# Substitutions in a minibinder against dihydroneopterin triphosphate diphosphatase

The target is dihydroneopterin triphosphate diphosphatase from Acidobacteriota, possibly a single domain of it.

Target sequence: MEYKQPLSIQVVIFADTSEGRHYLLLSRVAGHGGFWQSVTGSLEVGETHTQAAVREVREETGINSAEDELIELGVINNFEIAPQWRGKYAPGVERNEEVCFALKVDRCEVLIDTREHDAYVWAPYDRSIEMLYWDSSKRAFAAARLLAE

Starting minibinder, 87 residues: RLSRSALRKIERTVNRFIRWFFKKGIKEAREEFFFPKDGVRLEIVADERLVRVTVTQGSRKEELHMSTENAKKRKKPVRLSPVFPAR

Folding the sequences together gives this model.
Amino acid sequence: MEYKQPLSIQVVIFADTSEGRHYLLLSRVAGHGGFWQSVTGSLEVGETHTQAAVREVREETGINSAEDELIELGVINNFEIAPQWRGKYAPGVERNEEVCFALKVDRCEVLIDTREHDAYVWAPYDRSIEMLYWDSSKRAFAAARLLAE
Amino acid sequence: RLSRSALRKIERTVNRFIRWFFKKGIKEAREEFFFPKDGVRLEIVADERLVRVTVTQGSRKEELHMSTENAKKRKKPVRLSPVFPAR
């Protein structure tokens, strides 16, 4: 069975700098939409949400973290799976549940997976909101903005 | 050596920044974008007098400057091919 799980995570990766909080945005390659987003991904069978979050962060950015470094934001996004993507899910699956985390990092250098993303930027909040494609990401970023330094 | 698609992505990034800068009406902004597959670092600096775009690829470094007034009045998108041509 090679279907995607309708359970996913988002991780808002941020760094606190002397110029304020900056957020990591990744640009998807043109073949995958070409838009700016945060780290996202579906759970693999048998994973917890935090296990999936650690794995996706490592895969997409090269950043290694422990599960207890993830900050649960209290944001859960439920959305309808767009028709063009439904073939990746088992028949009858129409909605996805996304749990959102944040991860504070000290470093700004990342190693993106160039098969999926072609660019990255560290941007302050207002710029991040302007660039982000998904409204669900904007809700997660808003929550991450409120985290203590 | 920059592919056509990479050059187009970088140009779109520059023009999106410029539009945002003027729409927000802020006095200054700086952003640094990284395109690892191409080995490119893109820096955009804007303030009340100058918009500077710097593209670095390995040892190559090219800059495009324009006055902020000219950037605001510009009717055509900024192009980088005159100073940083694609292969």

The site spans target strand residues S27, R28 and D118 to A123, helical residues D126, R127, E130 and M131, and nearby loops. The binder meets it with its first helix, its first strand and the following loop. All structures and binding outcomes here are predicted, not measured. Each design modifies the incumbent, the best binder so far, and is compared with it.

## 1. E32I and F35K

In the binder's first strand, E32 grazes target Y120, V121 and W122, while F35 packs against target A119. With both substitutions introduced, predicted affinity falls, and the starting binder remains the incumbent. The pose changes, and neither new residue makes a lasting contact. Lysine may be a poor partner for the nonpolar alanine, although I32 could also be responsible.

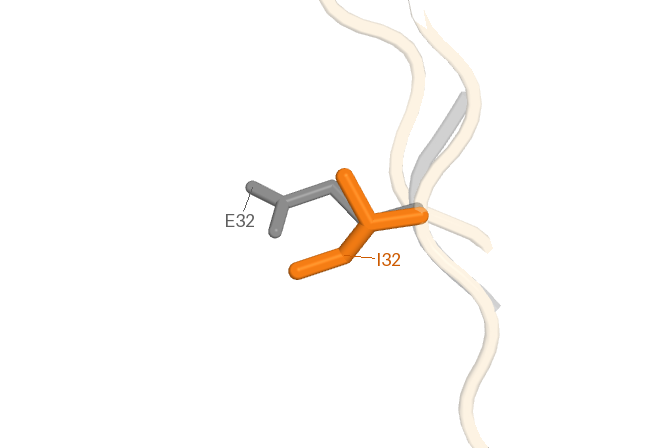
E32I, with the old binder laid onto the new pose and no target residue in range; close-ups show old side chains gray, new ones orange and target residues blue. Here and below, any dashes link polar atoms that lie close in one sampled model; the text goes by what most predictions agree on, which may be fewer bonds.

## 2. R16Y, F35N and P36F

Binder R16, in the first helix, hydrogen-bonds to the backbone of target E130 and M131 and forms a salt bridge with E130, despite lying near the positive target R127. Binder F35 contacts target A119, and loop residue P36 rests on target I112 and Y120. Should the binder carry these substitutions, affinity is expected to fall sharply, so they are dropped. No reliable pose emerges, plausibly because polar anchoring and nonpolar packing are disturbed together.

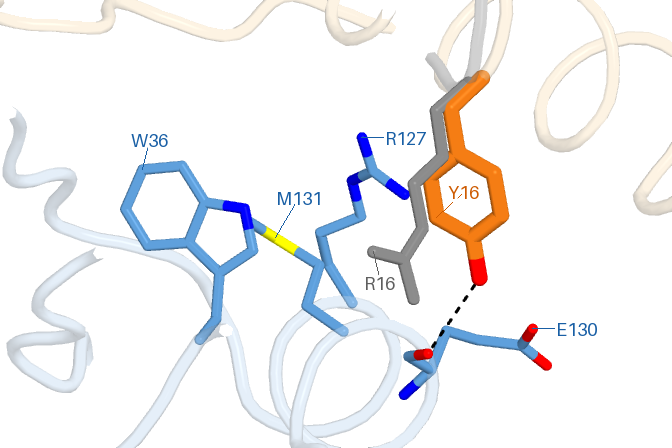
R16Y beside target W36, R127, E130 and M131.

## 3. E43R

Binder E43, in the second strand, has no steady target contact. The model indicates that E43R strengthens the interface, and this design becomes the incumbent. R43 makes no lasting contact either, although binder R16 now packs against target M131. The charge reversal presumably acts indirectly.

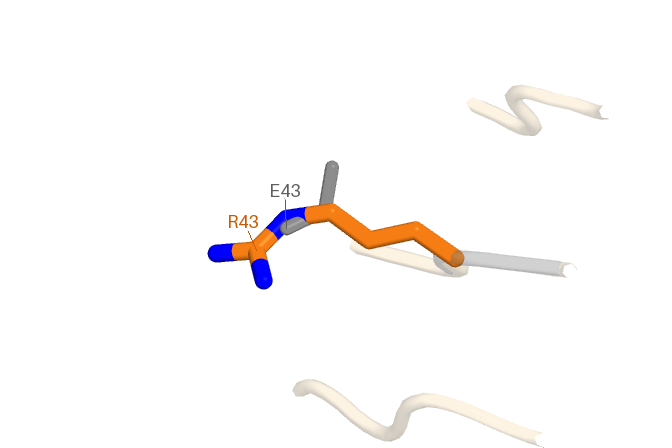
E43R, with no target residue in range.

## 4. K24Q, F35H and P36N

Binder K24, in the first helix, packs against target D126 and forms a salt bridge with it. Binder F35 and P36 cover target A119, I112 and Y120. Predicted binding goes down steeply, and the incumbent stands. The complex cannot be modelled with confidence. Removing a charge pair while making nonpolar contacts polar is a likely cause.

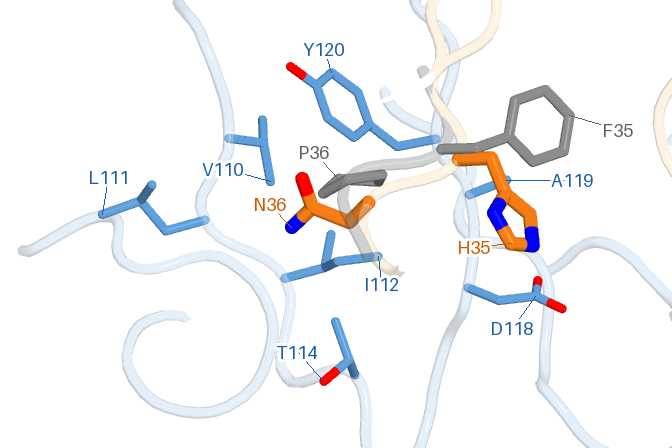
P36N and F35H, laid onto the earlier pose, near target I112, A119 and Y120.

## 5. R30V and F35Y

In the first strand, binder R30 forms a salt bridge with target E19, and F35 lies against target A119. Introducing both substitutions greatly lowers predicted affinity, and neither is kept. Y35 still reaches A119, but V30 has no stable partner. Binder K9 loses its hydrogen bonds to target S27 and the R28 backbone, and binder R16 loses its bond to the target M131 backbone. This suggests that strand changes can unsettle the helix.

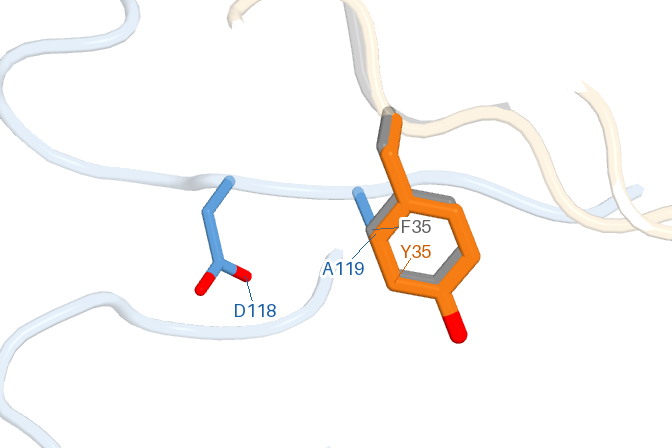
F35Y beside target D118 and A119.

## 6. F17M and E31M

Binder F17, in the first helix, and E31, in the first strand, both pack against target R127, with E31 adding a salt bridge. In the modelled complex, the variant binds far less favorably than the incumbent and is set aside. Its placement is uncertain. Methionine offers arginine neither an aromatic face nor a countercharge, which may explain the loss.

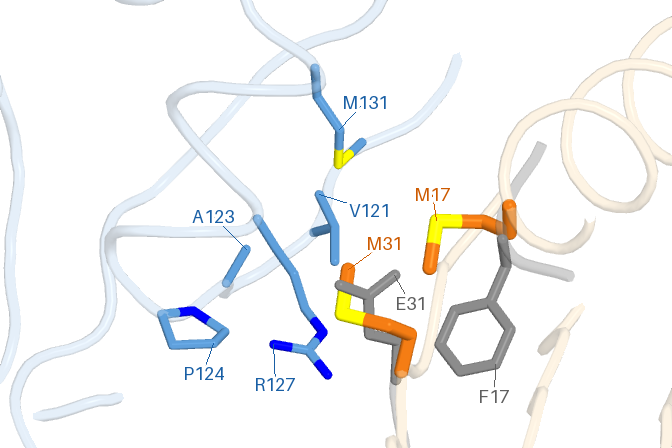
E31M and F17M near target V121, A123, R127 and M131.

## 7. I26K

Binder I26 sits in a loop without a persistent target contact. With I26K introduced, predicted affinity holds about steady, and the incumbent is retained. K26 forms a salt bridge with target D126, while binder K24 loses its own bridge and packing there. One lysine apparently replaces the other for no net gain.

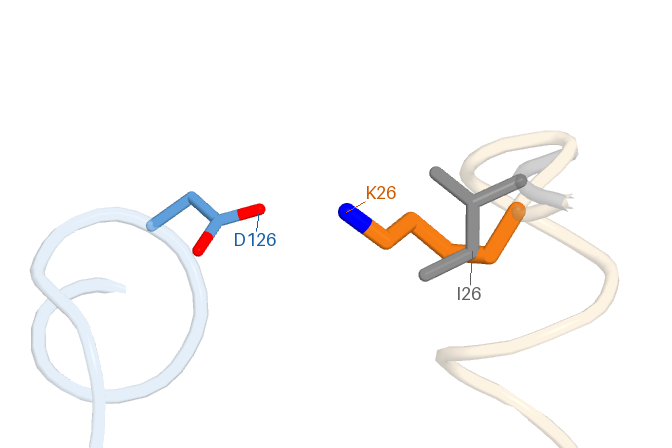
I26K beside target D126.

## 8. F33G

Binder F33, in the first strand, packs against target W36, V121 and M131. Should the binder carry F33G, affinity is expected to drop greatly, so phenylalanine stays. G33 only skims target Y120 and V121, and binder K9 and R16 lose their bonds to the backbone of target R28 and M131, respectively. A new salt bridge between binder R41 and target E109 does not compensate. The ring probably fills a hydrophobic patch and steadies the surrounding contacts.

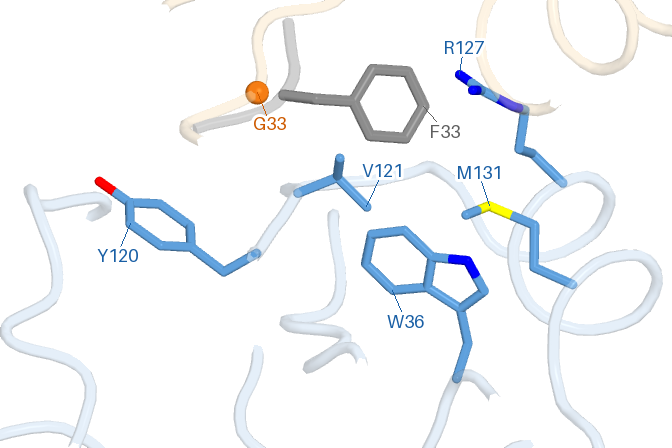
F33G near target W36, Y120, V121 and M131.

## 9. E31M, F34H and K37G

Binder E31 pairs with target R127. Its strand neighbor F34 packs against target Y120 and shares a backbone hydrogen bond with it, while binder loop residue K37 touches target T114. The model indicates a severely weakened interface, and the substitutions are discarded. No dependable pose results. E31M again accompanies a large loss, which implicates the salt bridge without isolating it.

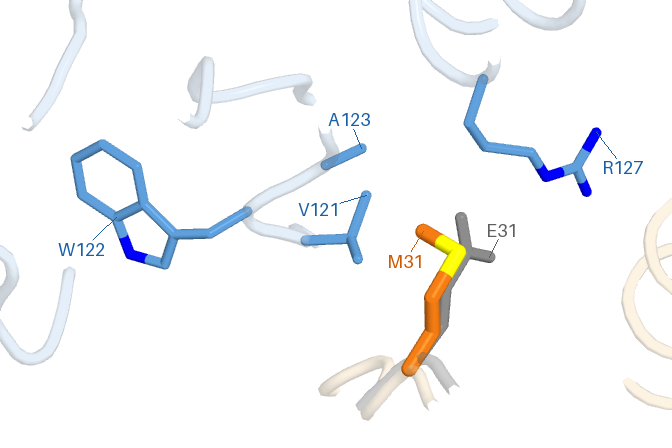
E31M near target V121, W122, A123 and R127.

## 10. R16W

Binder R16 engages target E130 and M131 through hydrogen bonds, a salt bridge to the former and packing on the latter. With R16W, predicted binding goes down sharply, and arginine is retained. The binder has no well-defined placement. Bulky, neutral tryptophan probably cannot reproduce arginine's charge pairing and hydrogen bonding to the target backbone.

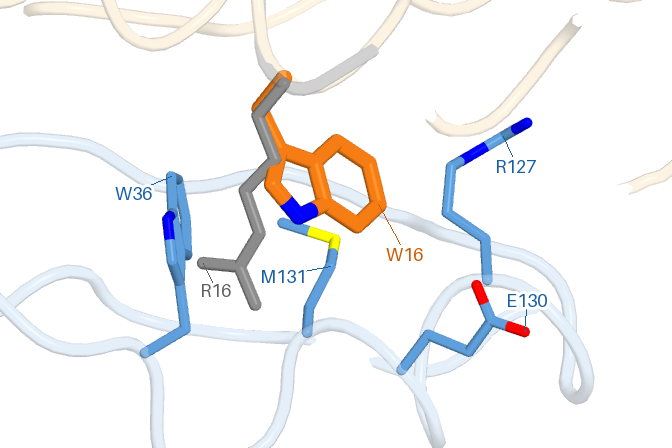
R16W beside target W36, R127, E130 and M131.

## 11. F34H and H65E

Binder F34 contacts target Y120 through both ring and backbone, whereas H65, in the fourth strand, has no regular partner. Introducing this pair raises predicted affinity, giving a new incumbent. H34 preserves both interactions, E65 makes no steady contact, and binder R41 gains a salt bridge with target E109. Either substitution could account for the gain. Histidine appears compatible here, so it is unlikely to explain the loss in design 9 by itself.

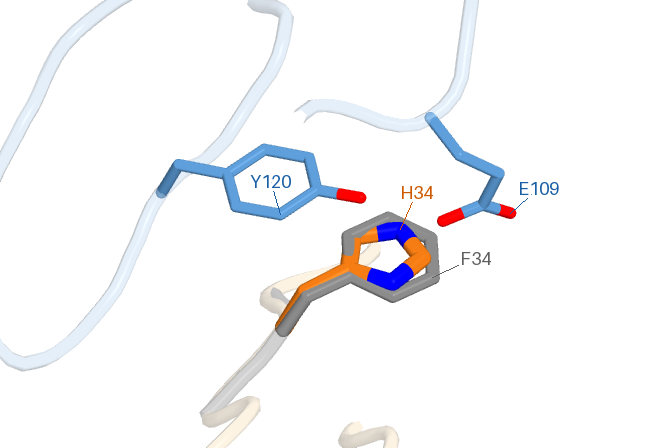
F34H beside target E109 and Y120.

## 12. F17Y and F35L

Binder F17 lies against target R127, and F35 against target A119. In the modelled complex, this variant binds much less favorably than the incumbent, which stays. Y17 and L35 keep the same partners, so the contacts do not explain the loss.

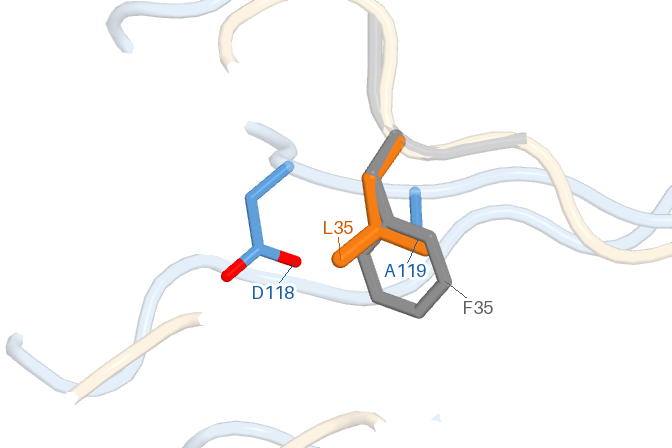
F35L beside target D118 and A119.

## 13. R41K, M66R and T68S

Binder R41, in the second strand, forms a salt bridge with target E109. Binder M66, in the fourth strand, and T68, in the second helix, have no stable target contacts. With these substitutions introduced, predicted affinity rises, and the design becomes the incumbent. None of the new residues contacts the target steadily. The E109 bridge thus seems dispensable, but the gain is unexplained.

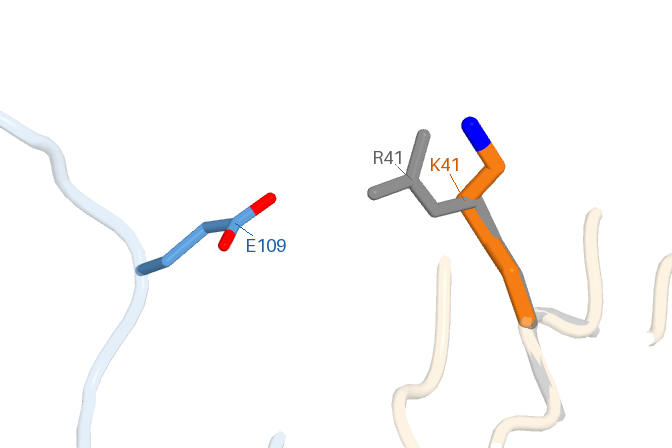
R41K near target E109.

## 14. R30V and V78G

In this incumbent, neither binder R30 nor loop residue V78 holds a target contact. Should the binder carry both substitutions, affinity is expected to fall, so they are not adopted. The replacements also lack steady contacts, but binder K24 loses its salt bridge with target D126. An indirect effect on the binder's shape is possible.

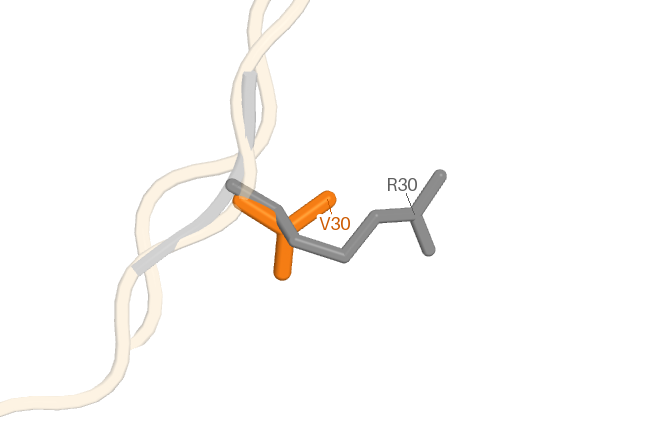
R30V, with no target residue in range.

## 15. K9R, F35L and K37E

Binder K9, in the first helix, hydrogen-bonds to target S27 and the R28 backbone, and packs and pairs with target D118. Binder F35 and K37 touch target A119 and T114, respectively. The model indicates a far weaker interface, leaving the incumbent in place. No trustworthy pose is found. Arginine may fit the lysine's niche poorly, and E37 may be repelled by nearby acidic residues, but F35L also accompanied an earlier loss.

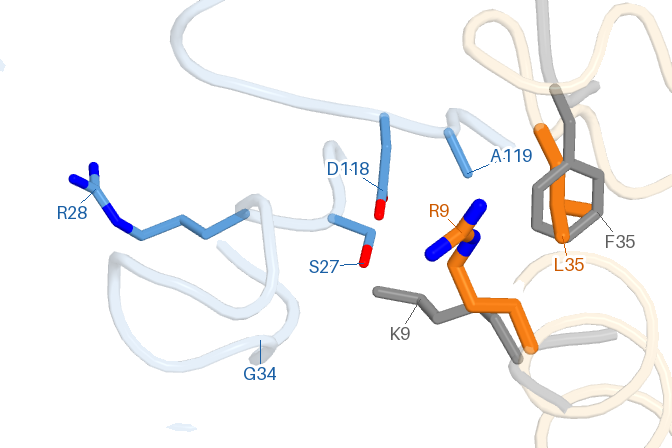
K9R and F35L, laid onto the earlier pose, near target S27, R28, D118 and A119.

## 16. T13L and F33G

Binder T13, in the first helix, has no lasting target contact, while F33 packs against target W36, V121 and M131. Predicted binding goes down markedly, and both substitutions are dropped. The pose is unresolved. Loss of the ring is probably sufficient, given design 8, and L13 provides no rescue.

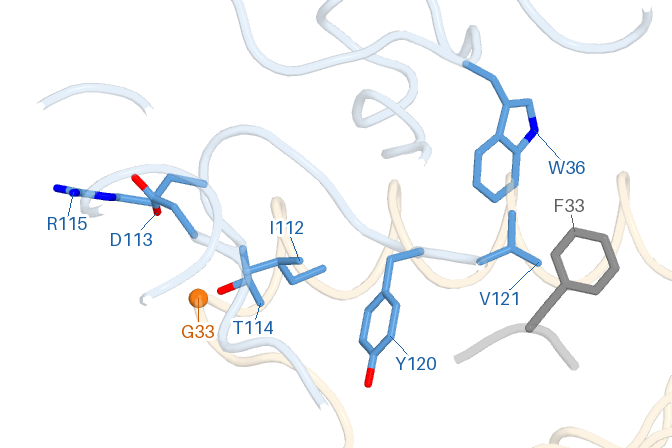
F33G, laid onto the earlier pose, near target W36, Y120 and V121.

## 17. R16N, E32A and F35W

Binder R16 bonds to target E130 and M131, E32 brushes target Y120 to W122, and F35 rests on target A119. Introducing these substitutions lowers predicted affinity, and the incumbent stands. N16 merely grazes target R127, A32 remains marginal, and W35 packs against target D118 and A119. Binder K24 loses its bridge to target D126. Short, neutral asparagine likely cannot replace arginine's bonds, and the added packing does not make up the deficit.

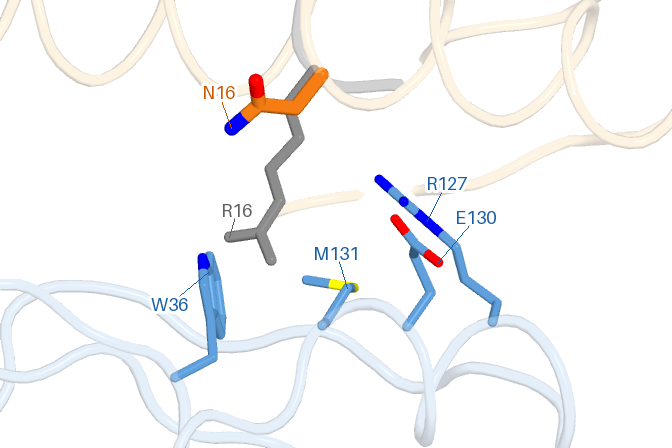
R16N near target W36, R127, E130 and M131.

## What the predictions favor

The best binder is design 13, which carries F34H, R41K, E43R, H65E, M66R and T68S. It has a confidently modelled interface and is predicted to bind far better than the start.

Final sequence: RLSRSALRKIERTVNRFIRWFFKKGIKEAREEFHFPKDGVKLRIVADERLVRVTVTQGSRKEELERSSENAKKRKKPVRLSPVFPAR

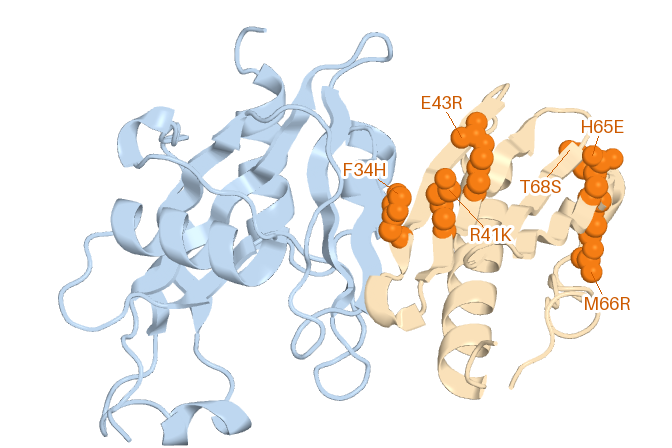
The final complex, with the target pale blue, the binder pale orange and side chains that differ from the start as orange spheres.

The clearest predicted preferences, each supported by a lone substitution, are a large hydrophobic side chain at binder position 33, against target W36, V121 and M131, and arginine rather than a bulky aromatic at position 16, facing target E130 and M131.

The models also favor keeping binder K9 at target S27, R28 and D118, a lysine at binder position 24 or 26 for target D126, and binder F17, W20 and acidic E31 around target R127. Binder position 34 accepts phenylalanine or histidine while its backbone pairs with target Y120. Binder F35, P36 and K37 complete the packing on target A119, I112, Y120 and T114. Every design replacing F35 fares worse, although each carries other substitutions.

The predictions argue against stripping the hydrophobic core of the interface, neutralizing the charge pairs at target R127 and E130, or adding a second lysine to compete for target D126. The computed gains come from designs that preserve the central contacts and mostly alter positions outside them.